# A minibinder against a Chitinophaga viral A-type inclusion protein

The surface covered by the binder belonged to a Chitinophaga protein annotated as a viral A-type inclusion protein, possibly just one domain of it. Two helical stretches and an adjoining loop presented methionines and aromatic rings, with charged side chains among them. The 76-residue minibinder met this patch with its first and fourth helices.

Target sequence: MLRKKLGVLSTSTLAIGLLLSACQSGGNQAAEKSKIADSVKMLNKEVMEIHDAAMGKMITIRNLKQELGQNSDSLQKLKQPVPPTLLQAMNQLDSANAAMNTWMEEFDFDMEGKTDAEKLSYLKEELVKVTNVKLMMENSIEQAKPIEK

Starting binder: SLRKIKKVMSWGRYLAEEAGSEREARRLREAIRFIEEFMAANAGEPDTDALARRLKRELERRFPELPEQYLDLLAS

Predicted structure:
């Protein structure tokens, strides 16, 4: 006459288990949305840090363009040939400047109409692009420095 | 185009936040305010590319210390 015990305890345990499952599901979805939003913020910061480092080189690029242009003009006035390496360095400085301008013109600050997942995908692509622009600017400077006087 | 001016405003706000000195930040905020006033004064202008070129010249005259890359956003 002592066998009513299992049914009552099992019912209570099931009710507690269901509540915990519902809480865990809601918590996991909220945590995943928060991780995506945090990743968007982190990537946006990283993109902008690379841009800022690249912008620091703009004064150097401008000064090198001016110096090489003056050298080219002086050689032309003296009716001396302008070395191909001088012209190549000037062209690469111009291309690096244009690449930064194009990237800044095309970059979507607001990302309006994008979900957080779309923002994440966009910023991953832009990180690659702005990194390549920075490299292009660095390479243009390195090629121009040995030529300047 | 109005897209170029929106870009200049967005980059201007960013540069003002990241300015290395309060003087630089103040000048960028002044430039942003000037752009807003300029656009309000020219709100009916149908040739927005000409408007952007005029704005670039005014900024060069009034704020010669601004980075050329920033002002070049108004060039087409």
């Amino acid at each position: 006459m002592l066998r009513k015990k299992l049914g009552v305890l099992s019912t209570s345990t099931l009710a507690i288990g269901l509540l915990l499952s519902a809480c865990q599901s809601g918590g996991n979805q909220a945590a995943e949305k928060s991780k995506i939003a945090d990743s968007v913020k982190m990537l946006n910061k990283e993109v902008m840090e690379i841009h800022d480092a690249a912008m620091g080189k703009m004064i150097t690029i401008r000064n090198l363009k001016q110096e090489l242009g003056q050298n080219s003009d002086s050689l032309q006035k003296l009716k001396q040939p302008v070395p191909p390496t001088l012209l190549q360095a000037m062209n690469q400085l111009d291309s690096a400047n244009a690449a930064m301008n194009t990237w800044m013109e095309e970059f979507d600050f607001d990302m309006e109409g994008k979900t957080d997942a779309e923002k994440l995908s966009y910023l991953k692509e832009e990180l690659v692009k702005v990194t390549n622009v920075k490299l292009m600017m660095e390479n243009s400077i390195e090629q121009a420095k040995p030529i300047e006087k | 185009s109005l897209r170029k001016i929106k870009k200049v405003m967005s980059w201007g706000r960013y540069l003002a936040e990241e300015a290395g000195s309060e003087r630089e930040a103040r000048r960028l905020r002044e430039a942003i305010r000037f752009i807003e006033e300029f656009m309000a004064a020219n709100a009916g202008e149908p040739d927005t590319d000409a408007l952007a070129r005029r704005l670039k010249r005014e900024l060069e005259r009034r704020f010669p210390e601004l980075p050329e890359q920033y002002l070049d956003l108004l060039a087409s």

Structures and outcomes alike were computed rather than measured, with the effect of each change inferred from a prediction of the complex. Every candidate was built from the best design so far, the baseline, and compared with it.

## The aromatic patch and its flanks

The first candidate combined W11L, E18R and E68Q. Binder W11 had nestled among target M48, H51, W103, M104, F107 and F109, hydrogen-bonding to the M104 backbone. Binder E68 had formed a salt bridge with target R62, while E18 had no lasting contact. The set amounted to a major downgrade in predicted binding, and the starting design remained the baseline. No reliable pose emerged. Losing both the large ring and the ion pair was a plausible cause.

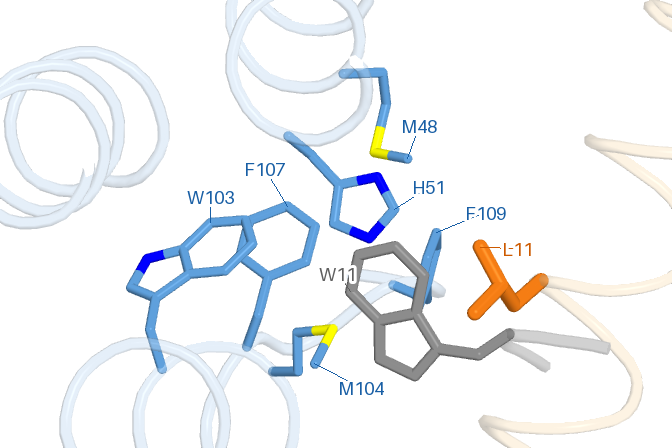
W11L beside target M48, H51, W103, M104, F107 and F109, with the old side chain gray, the new one orange and target residues blue. These views use one predicted model apiece and draw its polar contacts as dashes; the discussion ignores those that don't recur across predictions.

Next came R3K, Y14M and L73F. Binder R3 had grazed target E105, and binder L73 had rested on target M104 and E105. Binder Y14 had lain against target M48, D52 and F109, with a hydrogen bond to D52. Predicted affinity decreased, and the changes were dropped. The binder's placement became uncertain, perhaps because methionine lacked tyrosine's flat face or phenylalanine fitted leucine's space poorly.

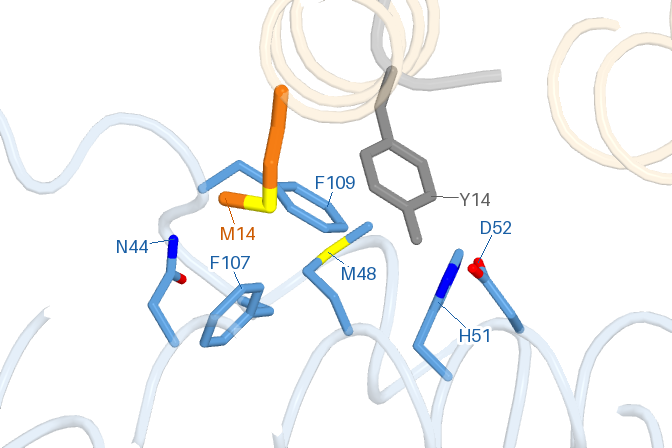
Y14M with target N44, M48, H51, D52, F107 and F109.

The third candidate carried Y14R, Q69L and A75V. Besides Y14, it replaced binder Q69, which had leaned on target M55 and M58, and A75, which had no steady partner. Modelled binding appeared diminished, and the baseline stood. No dependable arrangement was found. Leucine might have been expected to suit methionines, but any benefit was hidden in the combination.

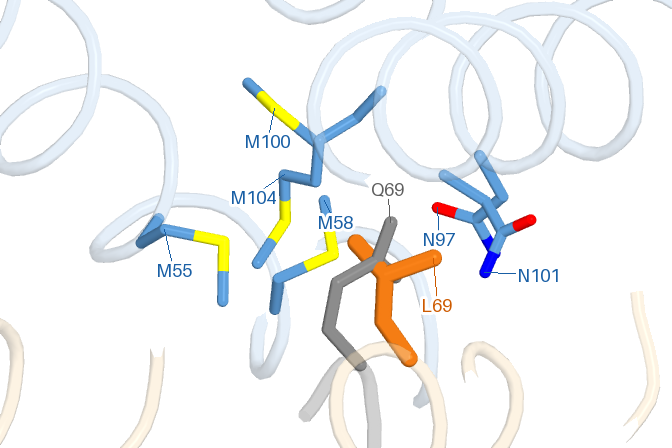
Q69L with target M55, M58, N97, M100, N101 and M104.

Y14R was then paired with K6E, at a binder position without regular target contact. The predicted hold was looser, and the pair was discarded. The complex was again poorly defined. Arginine could in principle pair with target D52, yet it may have covered target M48 and F109 less well than a ring.

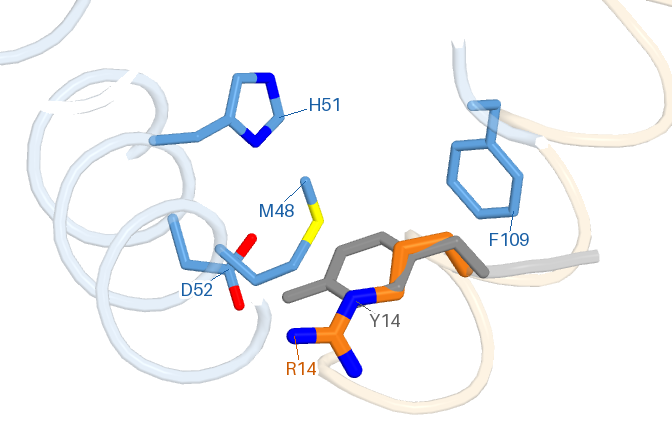
Y14R with target M48, H51, D52 and F109.

## The target loop and the methionine face

K7R and Q69Y followed. Binder K7 had lain along target E105 and hydrogen-bonded to the backbone of target F107, while Q69 had met the methionines. This binder was predicted to bind much more weakly and was set aside. It had no trustworthy pose. Arginine preserved the charge, so its different geometry, or the bulk of tyrosine, may have been responsible.

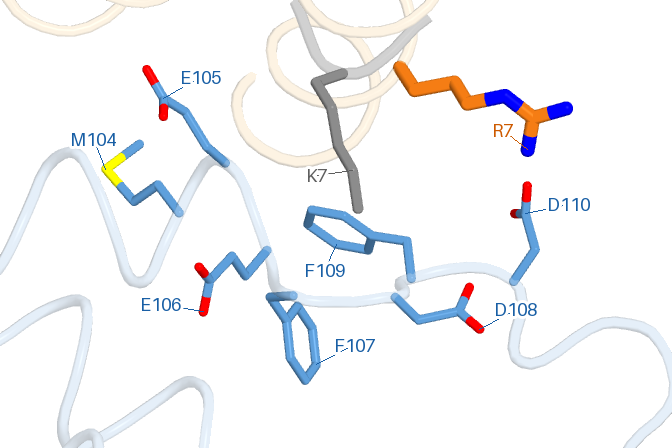
K7R, laid onto the baseline pose, with target M104, E105, E106, F107, D108, F109 and D110.

Y14F and L73A removed the hydroxyl that had bonded to target D52 and shortened the side chain that had covered target M104. The candidate was expected to grip far more loosely than the baseline, which stayed. Its docking was unresolved. Both changes took away interacting atoms, and their costs could not be separated.

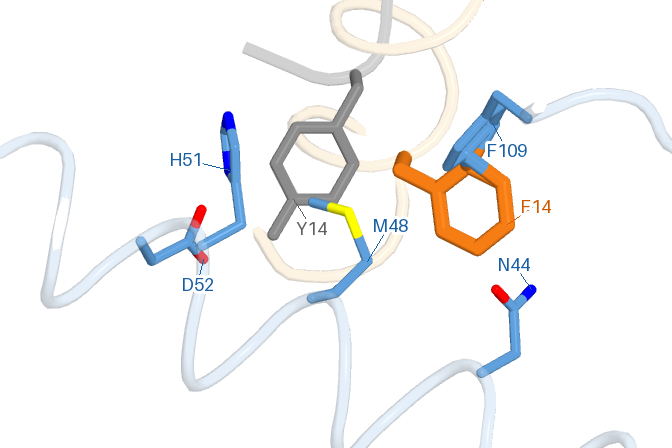
Y14F with target N44, M48, H51, D52 and F109.

R3F and W11F put phenylalanine at the light contact with target E105 and in the tryptophan's pocket. The pair counted as a steep downgrade in computed binding and was not kept. No convincing complex formed. Phenylalanine, though aromatic, is smaller than tryptophan and has no ring NH to offer the target M104 backbone.

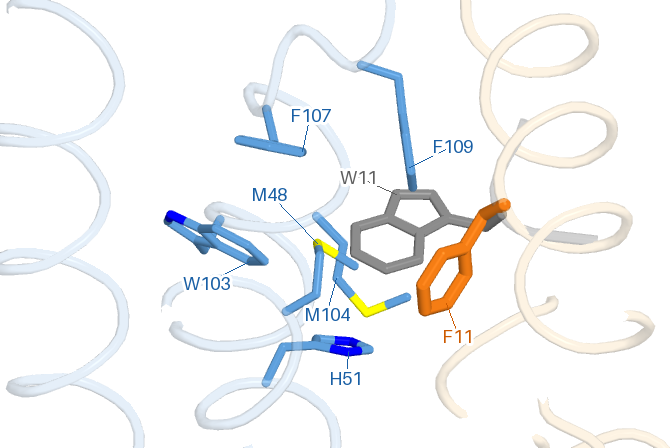
W11F, laid onto the baseline pose, with target M48, H51, W103, M104, F107 and F109.

K7M, Y14V and Q69Y altered the binder's contacts with target F107, D52 and M55, among others. Predicted affinity fell sharply, leaving the baseline in place. The binding mode was indeterminate. Methionine could not supply lysine's hydrogen bond, and valine probably fell short of the surface tyrosine had covered.

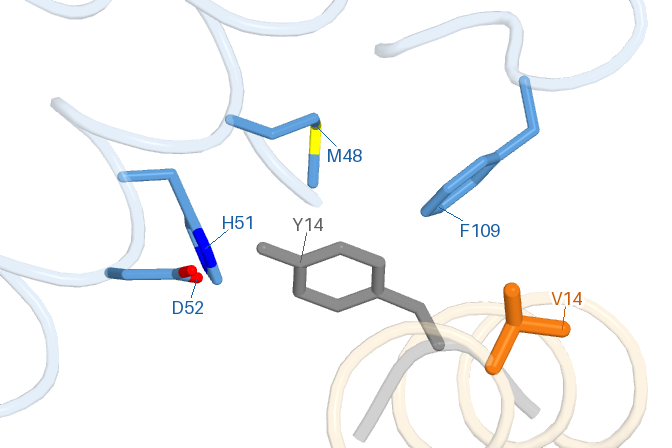
Y14V, laid onto the baseline pose, with target M48, H51, D52 and F109.

## The pocket and its rim

Another candidate joined W11N, Q69S and D72H. The first two replaced the pocket residue and the methionine contact, while binder D72 had only brushed target R62 and N101. Modelled binding appeared greatly diminished, and none was retained. No pose could be assigned with confidence. Small polar side chains would likely have left nonpolar target surface uncovered.

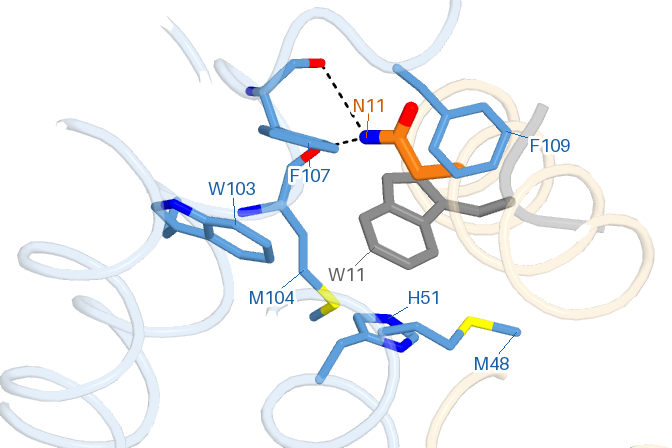
W11N with target M48, H51, W103, M104, F107 and F109.

W11F returned with Q69F, at the same pocket and methionine contacts. The predicted hold was much looser, so the baseline was unchanged. The binder found no well-defined position. Every replacement of W11 had accompanied a large loss, which suggested a need for tryptophan, although none was tested alone.

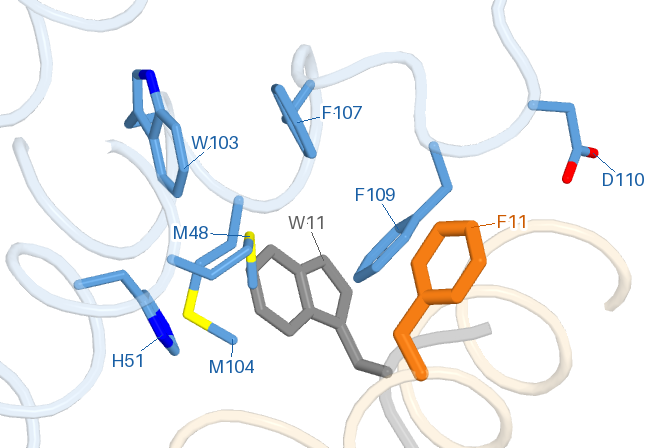
W11F, laid onto the baseline pose, with target M48, H51, W103, M104, F107, F109 and D110.

K6M, S10Y and E18Q included just one residue with a steady contact, binder S10, which had sat against target F109. The candidate was predicted to bind far more weakly and was abandoned. With no credible pose to inspect, crowding of the target loop by tyrosine was only a reasonable guess.

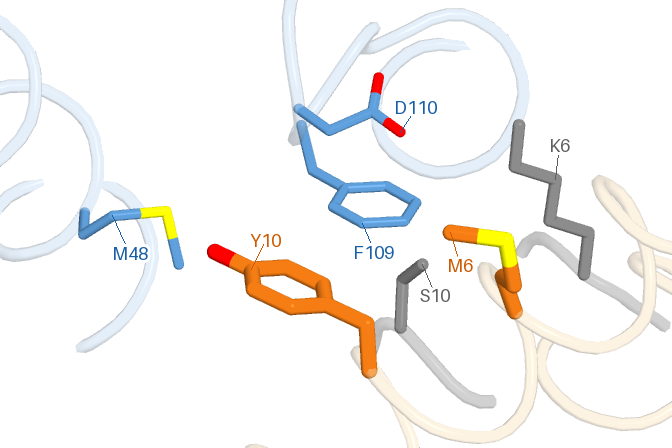
S10Y and K6M with target M48, F109 and D110.

R3Y, K7R and Y14V changed the helix 1 residues that had faced target E105, F107 and D52. The expected grip was much looser than the baseline's, and the set was dropped. Placement was again doubtful. K7R and Y14V had each appeared in earlier losses, and either could have disturbed the contacts flanking the pocket.

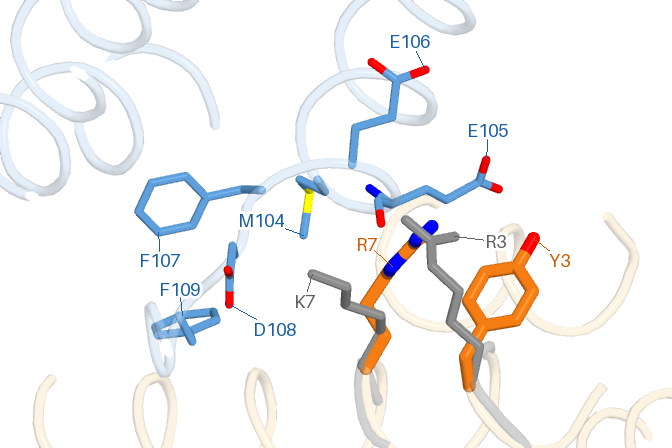
K7R and R3Y, laid onto the baseline pose, with target M104, E105, E106, F107, D108 and F109.

## The charged margins

M9K and E18K replaced two binder residues with no persistent target contact. Together they were an upgrade to predicted binding, and this candidate became the baseline. Binder K9 still had no partner, while K18 lightly touched target D52. Exchanging an acid for a base near that aspartate plausibly helped, though M9K may have contributed. The similar E18R had fared badly, but in the company of W11L and E68Q.

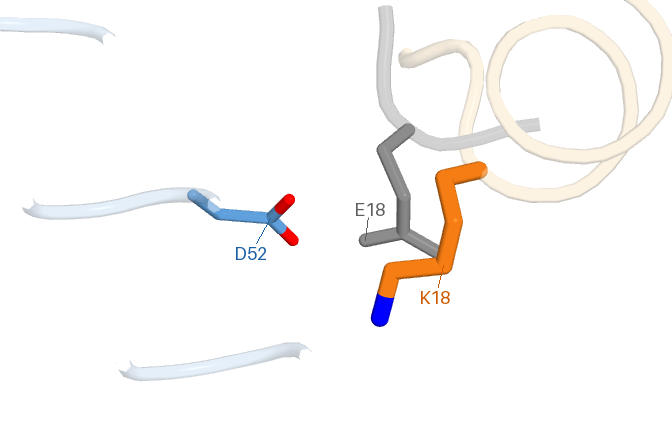
E18K with target D52.

On that baseline, S10D changed the neighbor of target F109, and E65D shortened a binder loop residue with no stable contact. Predicted affinity was roughly maintained, and neither was adopted. Binder D10 still met target F109 but lay near the like charge of target D110, while D65 stayed out of contact. A compact side chain seemed tolerable here despite possible repulsion.

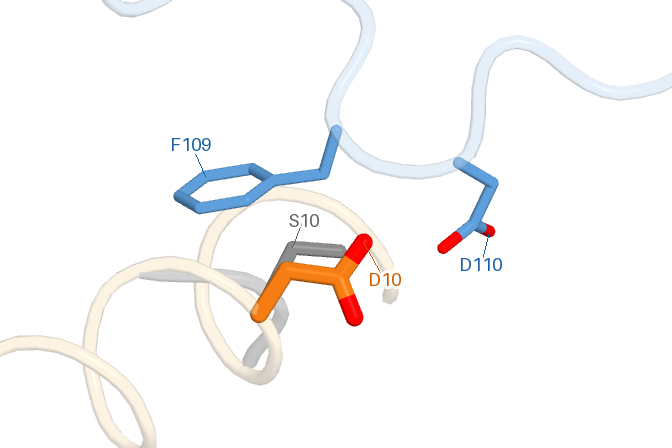
S10D with target F109 and D110.

Y14W, Q69R and Y70E came next. Binder Y14 had bonded to target D52, Q69 had met target M55 and M58, and Y70 had skimmed M55. Modelled binding appeared essentially unaffected, and the baseline was retained.

The pose shifted, however. Binder W14 covered target M48 and F109 without the D52 bond, R69 reached target I59, and E70 had no steady contact. Binder K7 and L73 gained contacts with target M104 and M55, respectively, while the K7 backbone bond to target F107 and the binder E68 bridge to target R62 disappeared. New packing apparently offset lost polar interactions, and a large ring at position 14 may have mattered more than its hydroxyl.

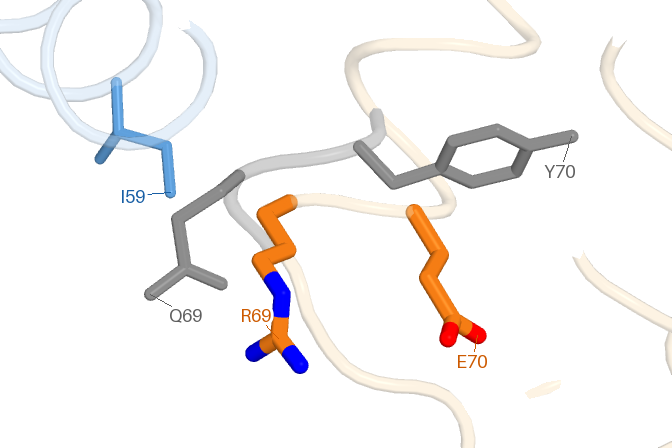
Q69R and Y70E with target I59, the old binder laid onto the new pose.

R3K, S10D and G12L were then combined. Binder R3 had glanced off target E105 and E106, S10 had adjoined target F109, and G12 had no consistent contact. The predicted hold was much tighter, and all three were carried forward. Binder K3 and L12 made no steady contact, and D10 again sat against target F109 near D110, so the contacts did not explain the gain. Replacing glycine may have steadied helix 1 beside W11, but G12L was never isolated.

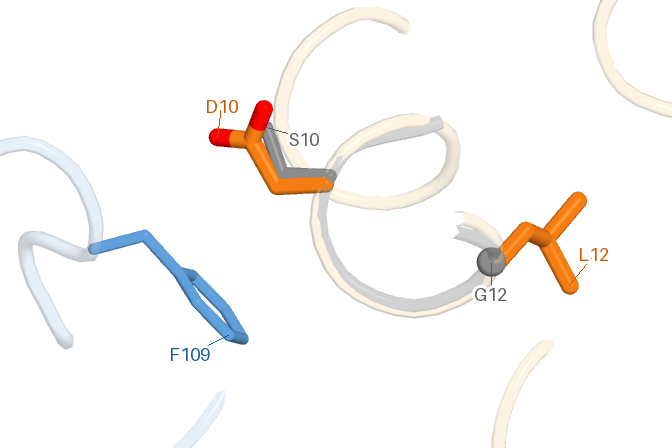
S10D and G12L with target F109.

## The whole interface

That candidate was the best overall, carrying R3K, M9K, S10D, G12L and E18K. Its interface was confidently modelled, and its predicted binding far exceeded that of the start.

Final binder: SLKKIKKVKDWLRYLAEKAGSEREARRLREAIRFIEEFMAANAGEPDTDALARRLKRELERRFPELPEQYLDLLAS

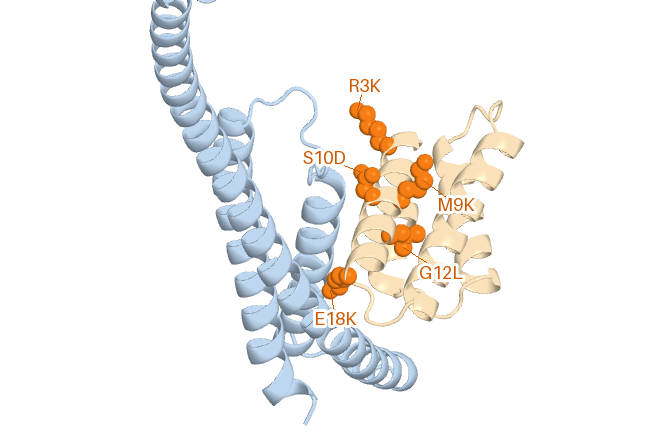
The final complex, with the target pale blue, the binder pale orange and side chains that differ from the start as orange spheres.

Against this target, the predictions favored tryptophan at binder position 11, filling the aromatic and methionine pocket and bonding to the target M104 backbone. Beside it they favored lysine at 7 for the target F107 backbone, a small residue at 10 against target F109, and a large aromatic at 14. Lysine at 18 complemented target D52, forming a salt bridge in the final model.

On helix 4, the favored design kept binder E68 paired with target R62, Q69 on target M55 and M58, Y70 on target H51, M55 and M104, and L73 on target N101 and M104. Binder S76, at the chain's end, hydrogen-bonded to target E105.

With the caveat that changes always came in groups, the predictions argued against shrinking binder W11, replacing K7, removing the ring at 14, or putting an aromatic at 10 or 69. They favored preserving those central contacts while adjusting nearby charge and, more tentatively, stabilizing the helix that presented them.